# Side-chain changes in a minibinder for a nucleotidyltransferase domain

The target is a nucleotidyltransferase domain-containing protein from a Deltaproteobacteria bacterium.

Target sequence: MLRVHPLSRCASRHRSRRCLLGCPGPGGPACRGEDSSVGEDSAPSRAVARWLARRLPALLRRYGVEAAYLFGSWARGEADRLSDIDLIVVARSRRPFVDRFRDFPELLRAPAGIELLIYTPDEFARLRRTNRFVRHVLREAKRVV

Starting binder sequence: QDAEYFEEIMRKVRPYRGDPERMTRVFERELERLARDGKIESQAKKVFRYQFLQLFDDILAEQ

Predicted structure:
Amino acid sequence: MLRVHPLSRCASRHRSRRCLLGCPGPGGPACRGEDSSVGEDSAPSRAVARWLARRLPALLRRYGVEAAYLFGSWARGEADRLSDIDLIVVARSRRPFVDRFRDFPELLRAPAGIELLIYTPDEFARLRRTNRFVRHVLREAKRVV
Amino acid sequence: QDAEYFEEIMRKVRPYRGDPERMTRVFERELERLARDGKIESQAKKVFRYQFLQLFDDILAEQ
């Protein structure tokens, strides 16, 4: 029997609401209950979309990453003007997971908030088969490189 | 180094591994405390949450 999982509950509830991923509380911009962008006022930034399509793949290739996946609202086509960029990066690293983002300073200069999940190749190969959080994220992900 | 702070939080979380909701509440409380104390930058908070979430099933499965 599947156990209650913070991401699982968060993801189900969070299609419109609060979770551990750092969304604001009820009434915050990111959690105002809209599941899709409708109309021009909620449209995602064209500058961010262009950066994702052009600059991001070039940066990732220059860093020599083995793979990268966009997930979250941008991958679902549900991004709005305030949406963060959520990115999985597969790259070798000797740092602990929570410190790995420090090796990617140009990614941190993205034109929107950016969240980096950096896995080593061995970690990613294992976790994509076995970890409920990683499997959940990958169901919606789009490969960038 | 942020890894040391992450382990500090996890030491306080693990006693509650039989209670997923309490694990989460304790994790968030300690994360916010470290952030208020200036020990964790805003950028690192979300990475801490992601690592907690990816470890969550492993902690519960330690039974």

Every structure and binding outcome here is a computed prediction of the interface, with no experiment behind it.

## The binder's third and second helices

The first mutant combines F48Y, L53V and D57G in the binder's third helix. Phe48 rests against the target's Val98, Leu53 against its Pro6 and Phe133, and Asp57 forms a salt bridge with its Arg132.

Predicted binding after these changes is much weaker, and the mutant has no reliable placement on the target. Valine has less reach than leucine, and glycine both removes a charge and tends to loosen a helix, but no single change can be blamed. The starting design remains the running best.

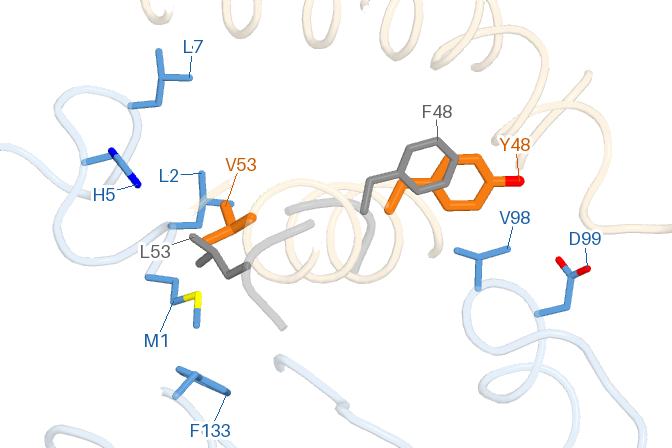
L53V and F48Y are shown with target residues including Leu7, Val98 and Phe133, with old side chains in gray, new ones in orange and the target in blue. Here and below, any dashes link polar atoms that lie close in one sampled model; the text goes by what most predictions agree on, which may be fewer bonds.

Q43G removes a binder side chain that lies against the target's Phe101 and hydrogen-bonds to the backbone of its Ile114.

As far as predicted binding goes, Q43G is detrimental, and it is dropped. Gly43 only grazes the target's Glu115, and the binder's Tyr50 loses a hydrogen bond to the target's Asp86. Glutamine probably anchors this end of the helix in a way that glycine cannot.

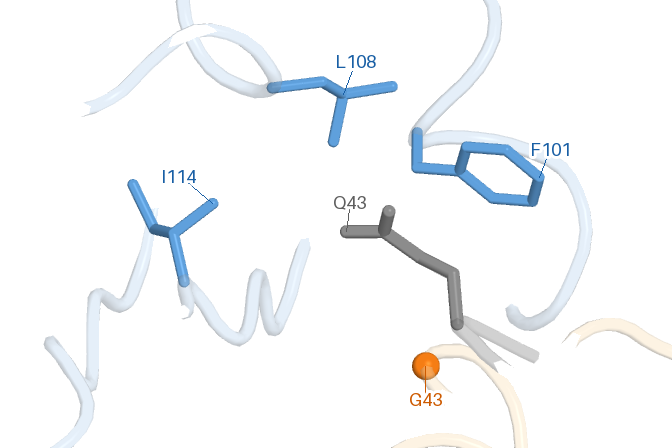
Q43G is shown with the target's Phe101, Leu108 and Ile114.

Let's talk about T24F, in the binder's second helix, where Thr24 has no lasting contact with the target.

It is predicted to hurt binding, so threonine stays. The mutant cannot be placed with confidence, and contacts offer no explanation. A bulky ring might disturb the binder's own packing.

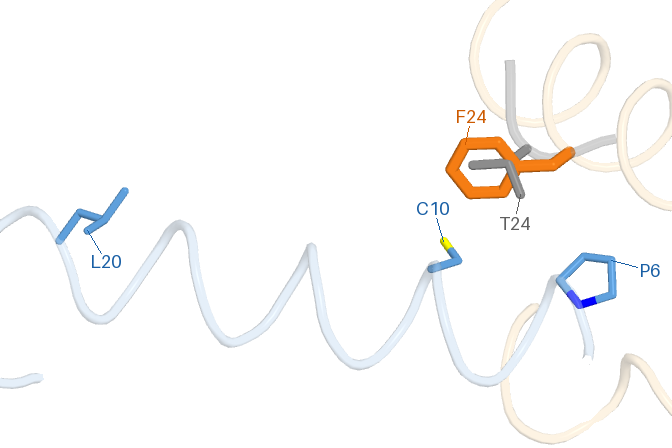
T24F is shown with the target's Pro6, Cys10 and Leu20.

L53M swaps the binder's branched leucine, which touches the target's Pro6 and Phe133, for a longer, more flexible hydrophobic side chain.

With this mutant, binding is expected to stay about level with the running best, which keeps its leucine. Met53 still meets Phe133 and trades Pro6 for the target's His5. Elsewhere, the binder's Lys46 and Tyr50 lose their polar links to the target's Asp84 and Asp86. The site seems to tolerate either hydrophobic shape.

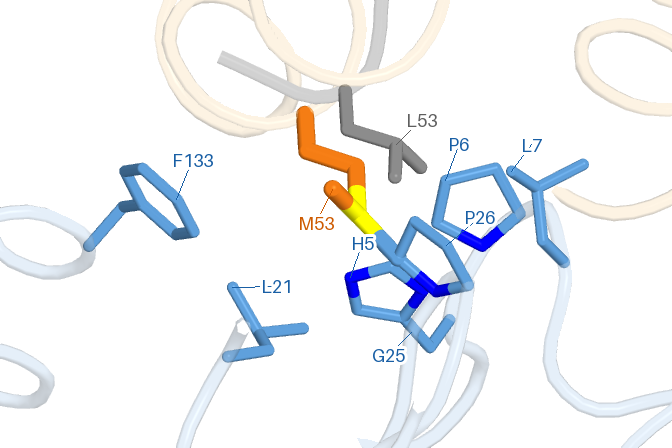
L53M is shown with target residues including His5, Pro6 and Phe133.

## Around the target's Phe97 and Val98

The next mutant carries E28W, V47M and Q51W. The binder's Glu28 has no regular partner on the target, while its Val47 and Gln51 both sit against the target's Phe97 and Val98.

This mutant's engagement with the target likely fades sharply, and none of the changes is kept. No dependable bound arrangement emerges. Enlarging neighboring side chains on one helix face could crowd the interface, though the tryptophan at position 28 may also contribute.

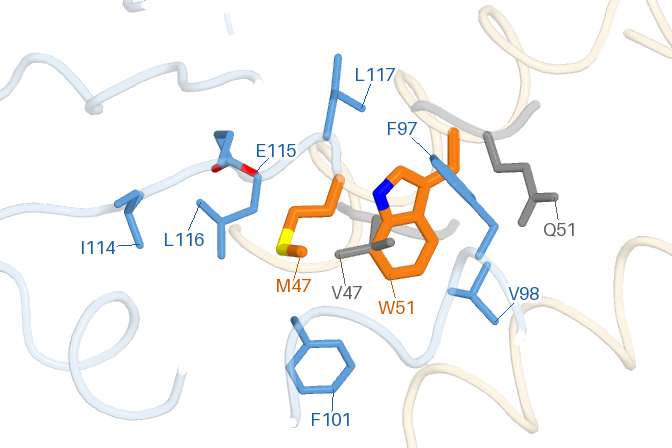
V47M and Q51W are shown with target residues including Phe97, Val98 and Phe101.

Another mutant joins Q1H, Q51V and F52L. The binder's Gln1 touches the target's Asp99, Gln51 lies on its Phe97 and Val98, and Phe52 makes no consistent contact with it.

Here we'd expect binding to be far weaker than that of the running best, which stays unchanged. Again the placement is uncertain. Valine is short and a poor helix former, and replacing Phe52 might disturb the binder's core, but these effects cannot be separated.

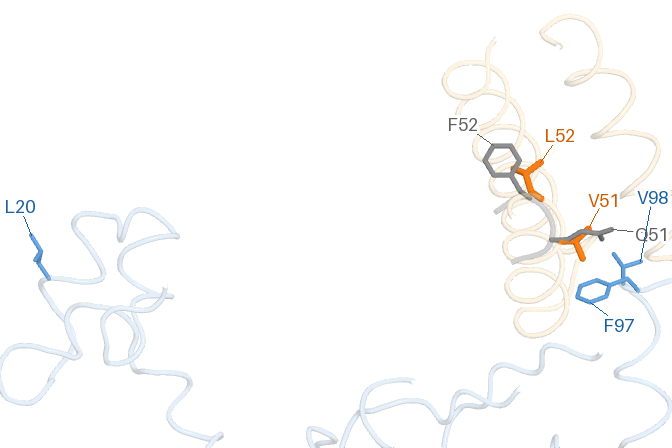
Q51V and F52L are shown with the target's Leu20, Phe97 and Val98.

V47Q, Y50A and F56K arrive together. The binder's Val47 touches the target's Phe97 and Val98, and Phe56 touches its Pro6. Tyr50 hydrogen-bonds to the target's Asp86 and lies across its Glu115, Leu117 and Phe133.

Predicted binding after these changes is stronger, and this mutant becomes the running best. The binder shifts, and Gln47 now lies against the target's Val98 and Phe101 while hydrogen-bonding to the backbone of its Leu116. Ala50 touches Phe97, and Lys56 finds no stable partner. The binder's Lys46 and Asp57 lose their salt bridges to the target's Asp84 and Arg132.

Perhaps removing the large tyrosine lets the helix settle where glutamine can reach the target's strand. The gain, however, belongs to the set as a whole.

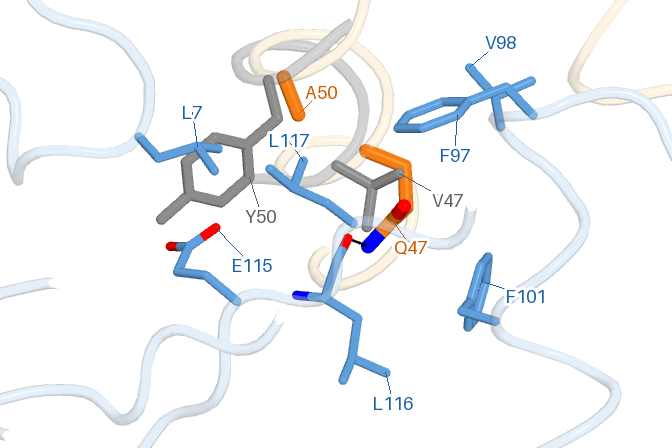
Y50A and V47Q are shown with target residues including Phe97, Val98, Phe101 and Leu116.

## The target's N-terminal segment and its Asp99

K56F returns the binder's position 56 to phenylalanine, replacing a lysine that has no settled contact with the target.

For predicted binding, K56F is beneficial, and it joins V47Q and Y50A in the running best. Phe56 rests on the target's His5, and the binder's Leu53 picks up the target's Leu7. The Asp57 salt bridge to the target's Arg132 returns, and the binder's Gln43 regains its bond to the target's Ile114 backbone.

A ring probably suits this stretch of target better than a flexible, charged chain. The reversal also suggests that the previous mutant improved despite F56K.

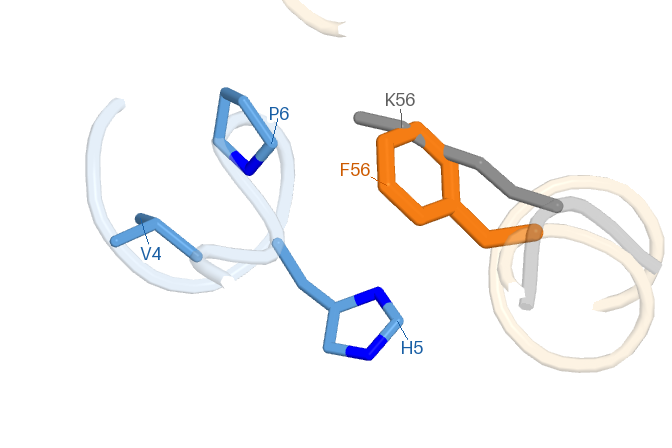
K56F is shown with the target's Val4, His5 and Pro6.

Let's talk about D2N, in the binder's first helix. Asp2 forms a salt bridge with the target's Arg102 and a backbone hydrogen bond with its Asp99, whose negative charge lies close to Asp2's own.

The change is predicted to hurt binding and is set aside. Asn2 hydrogen-bonds to Asp99 and touches both it and the target's Val98, but the salt bridge is gone. The binder shifts, its Phe6 leaves Val98, and its Gln43 loses the backbone bond. The attraction to Arg102 appears to be worth more than relief from the nearby like charge.

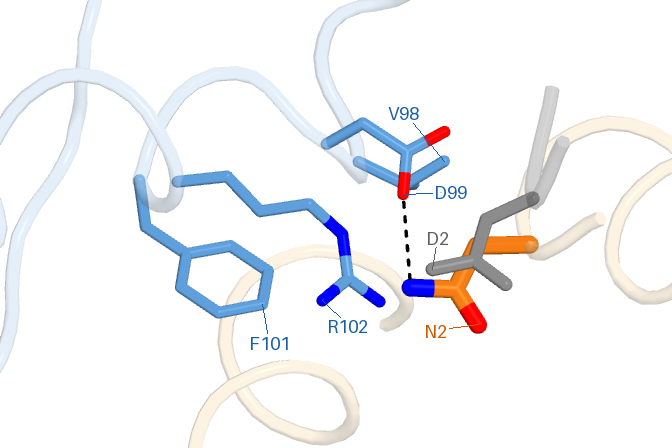
D2N is shown with the target's Val98, Asp99, Phe101 and Arg102.

R49W replaces the binder's Arg49, which leans on the target's Leu7.

With this mutant, binding is expected to decrease relative to the running best, so arginine stays. Trp49 holds no regular contact with the target, and the binder shifts, although its Ala3 gains a backbone hydrogen bond to the target's Asp99. Arginine's flexible chain may reach Leu7 where a rigid indole cannot.

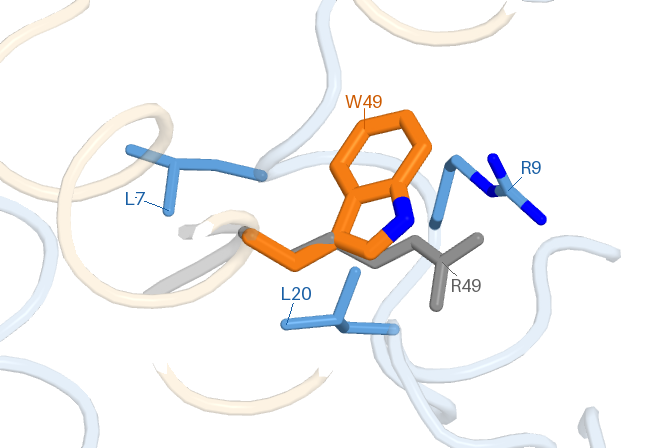
R49W is shown with the target's Leu7, Arg9 and Leu20.

F27H alters a second-helix residue of the binder that also touches the target's Leu7.

This mutant's engagement with the target likely fades, and Phe27 is retained. His27 no longer keeps contact with the target. A smaller, more polar ring is plausibly a poorer partner for leucine.

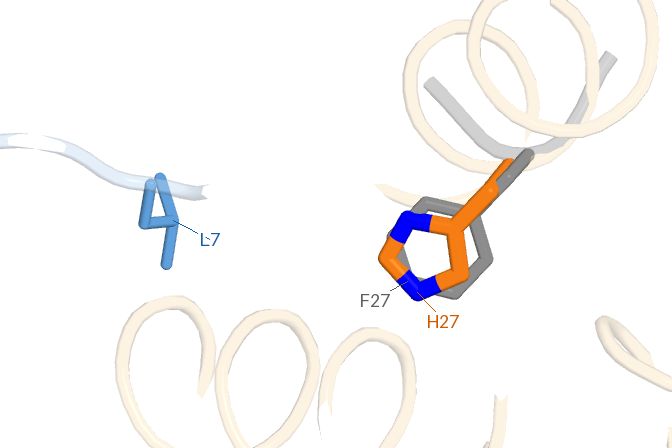
F27H is shown with the target's Leu7.

## The third helix, from the target's Phe101 to its Phe133

Q43L tests a hydrophobic side chain of similar size at the binder's Gln43, which now touches the target's Phe101 and Leu108 and bonds to its Ile114 backbone.

We'd expect this mutant to bind more weakly than the running best, so glutamine stays. Leu43 preserves the packing against Phe101 and Leu108 but cannot make the hydrogen bond. Since glycine lacks that bond too, the amide looks like the important feature here.

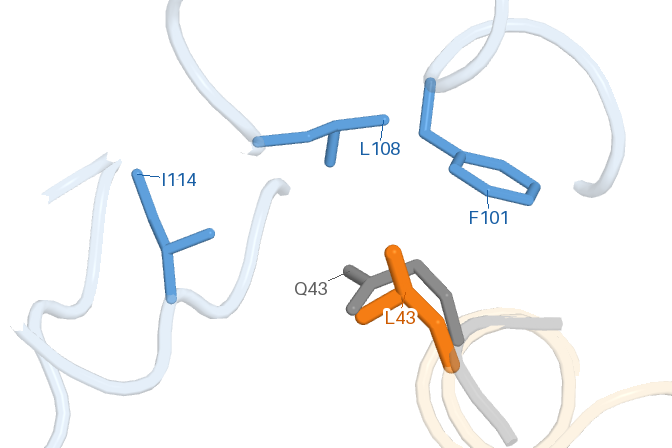
Q43L is shown with the target's Phe101, Leu108 and Ile114.

The next mutant combines E41Q, Q54E and D57Q. The binder's Glu41 and Asp57 form salt bridges with the target's Arg102 and Arg132, respectively. Gln54 lies against the target's Tyr119 and Phe133, hydrogen-bonds to Tyr119, and has a backbone hydrogen bond with its Asn131.

Predicted binding after these changes is much weaker, with no trustworthy placement, and the set is discarded. It removes the charges facing the arginines and puts a new one among aromatic rings. Either could be costly, and this mutant cannot tell us which matters more.

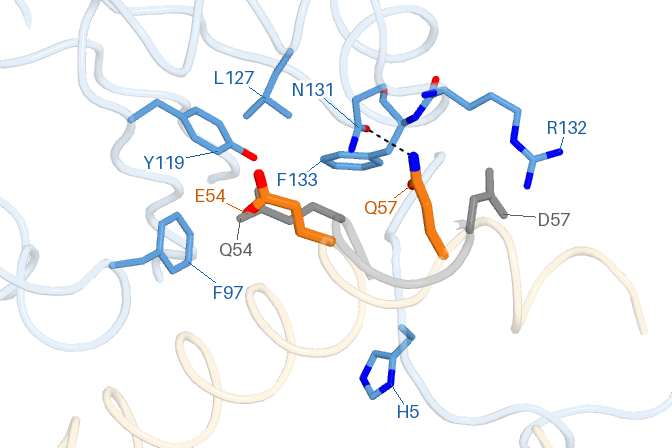
Q54E and D57Q are shown with target residues including Tyr119, Asn131, Arg132 and Phe133.

Q51Y puts an aromatic ring in place of the binder's Gln51, which lies on the target's Phe97 and Val98.

In terms of predicted binding, Q51Y is beneficial, and it enters the running best. Tyr51 keeps the same partners, and the binder's Gln54 gains contact with the target's Leu127. A flat ring probably covers this hydrophobic patch better than an amide does. Tryptophan and valine appeared here only alongside other changes, so we cannot conclude that any large or hydrophobic residue would serve.

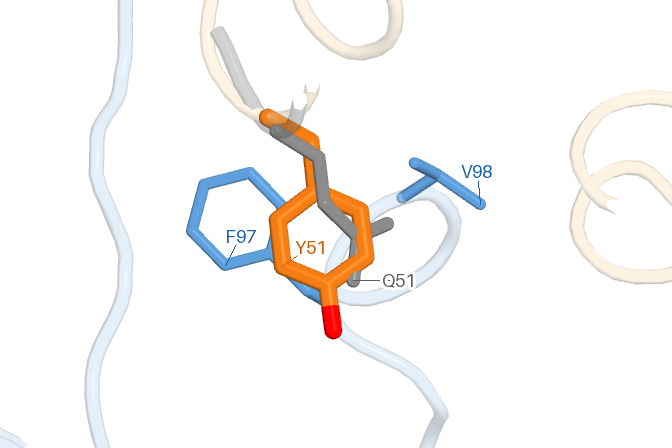
Q51Y is shown with the target's Phe97 and Val98.

Let's talk about D2N, R49W and A50Y together. The binder's Asp2 pairs with the target's Arg102, Arg49 now has no persistent target contact, and Ala50 just brushes the target's Leu117 and Phe133.

The combination is predicted to hurt binding badly and is not kept. Tyr50 recovers its hydrogen bond to the target's Asp86 and touches its Phe97, Glu115, Leu117 and Phe133. Asn2 trades the salt bridge for contacts with the target's Val98 and Asp99, while Trp49 finds no partner. The binder's Phe6 again leaves Val98, and its Gln43 loses the backbone bond.

D2N and R49W were each unfavorable alone, so tyrosine's share is unclear. Its added contacts do not rescue the mutant.

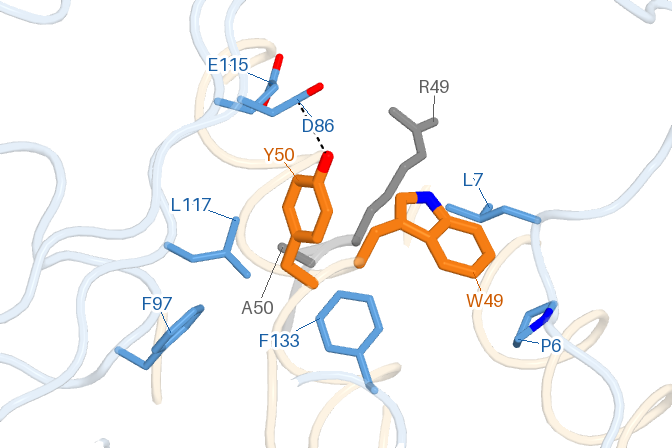
A50Y and R49W are shown with target residues including Leu7, Asp86, Leu117 and Phe133.

Q54M replaces the binder's Gln54, which sits among the target's Tyr119, Leu127 and Phe133, hydrogen-bonding to Tyr119 and making a backbone bond with its Asn131.

With this mutant, binding is expected to fall far below that of the running best, so Gln54 stays. Met54 keeps the Asn131 bond, still touches Tyr119 and Leu127, and trades Phe133 for the target's Phe97. The hydrogen bond to Tyr119 disappears, the binder shifts, and its Ala44 leaves the target's Phe101. Despite the hydrophobic surroundings, a neutral amide seems to be needed to position the helix.

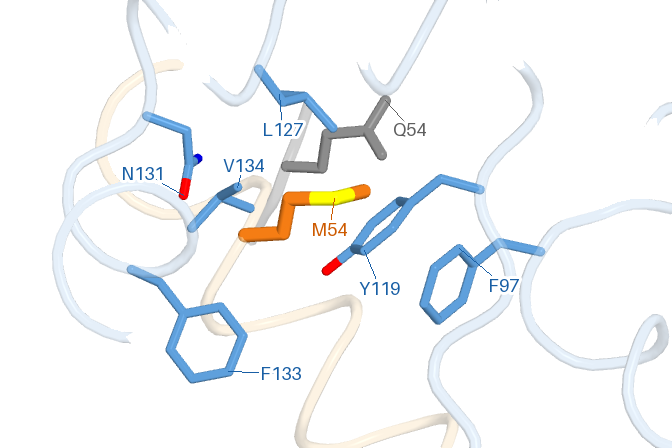
Q54M is shown with target residues including Phe97, Tyr119, Leu127 and Phe133.

Another mutant brings together Q47I, R49W and A50Y. The binder's Gln47 touches the target's Val98 and Phe101 and bonds to its Leu116 backbone. Arg49 has no lasting contact, and Ala50 lightly meets the target's Leu117 and Phe133.

This mutant's engagement with the target likely fades sharply, leaving the running best unchanged. Ile47 lies on the target's Phe97, Val98 and Phe101 but cannot bond to Leu116. Tyr50 reaches the target's Phe71, Asp86, Leu117 and Phe133, and Trp49 again has no partner. The binder shifts, its Gln43 loses the target's Leu108 and Ile114, and its Ala44 loses Phe101. Losing the backbone hydrogen bonds is a plausible cause, though no single change is isolated.

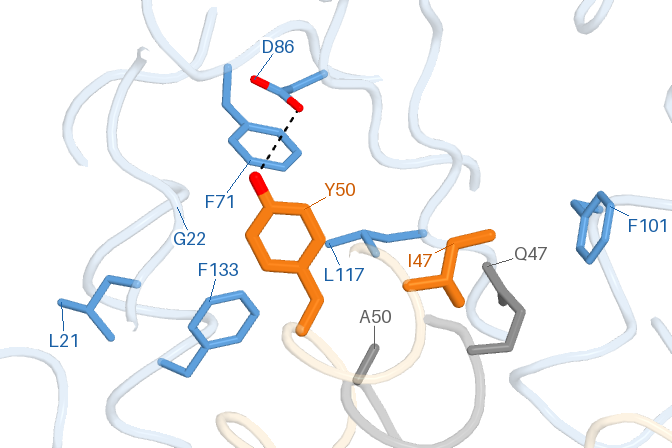
A50Y and Q47I are shown with target residues including Phe71, Asp86, Phe101 and Leu117.

## The whole interface

The best design overall carries V47Q, Y50A and Q51Y. Its interface is modelled with confidence, and it is predicted to bind far better than the starting design.

Final binder sequence: QDAEYFEEIMRKVRPYRGDPERMTRVFERELERLARDGKIESQAKKQFRAYFLQLFDDILAEQ

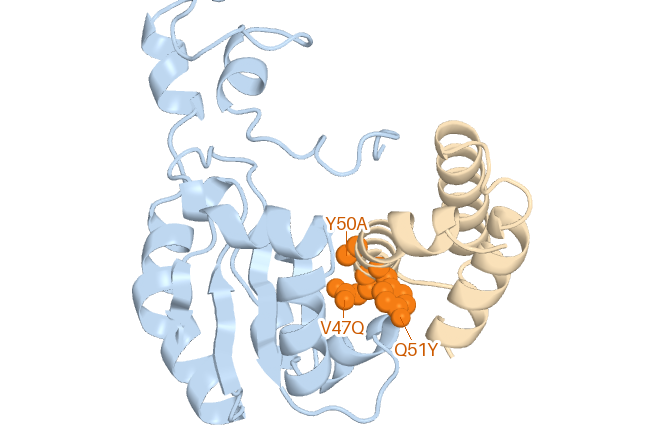
The final complex is shown with the target in pale blue, the binder in pale orange and the side chains that differ from the start as orange spheres.

The predictions favor a third helix that combines hydrophobic packing with well-placed amides. The binder's Gln43 and Gln47 bond to the target's backbone at Ile114 and Leu116, while its Gln54 bonds to the target's Tyr119. Single changes support glutamine at positions 43 and 54. The evidence for Gln47, and for a small residue at position 50, comes only from combinations.

The favored packing residues are tyrosine at binder position 51, over the target's Phe97 and Val98, and phenylalanine at 56, beside its His5 and Pro6. Leucine or methionine at 53 suits the target's Phe133, and the binder's Phe6 and Phe48 rest on Val98. At the edges, the binder's Asp2 and Asp57 pair with the target's Arg102 and Arg132, although only Asp2 was tested alone.

The predictions argue against trading the anchoring glutamines for hydrophobic residues, neutralizing Asp2, placing lysine at 56 or histidine at 27, and adding bulky rings at binder positions 24 or 49. On this target, extra packing is not predicted to make up for losing the polar contacts that hold the helix in position.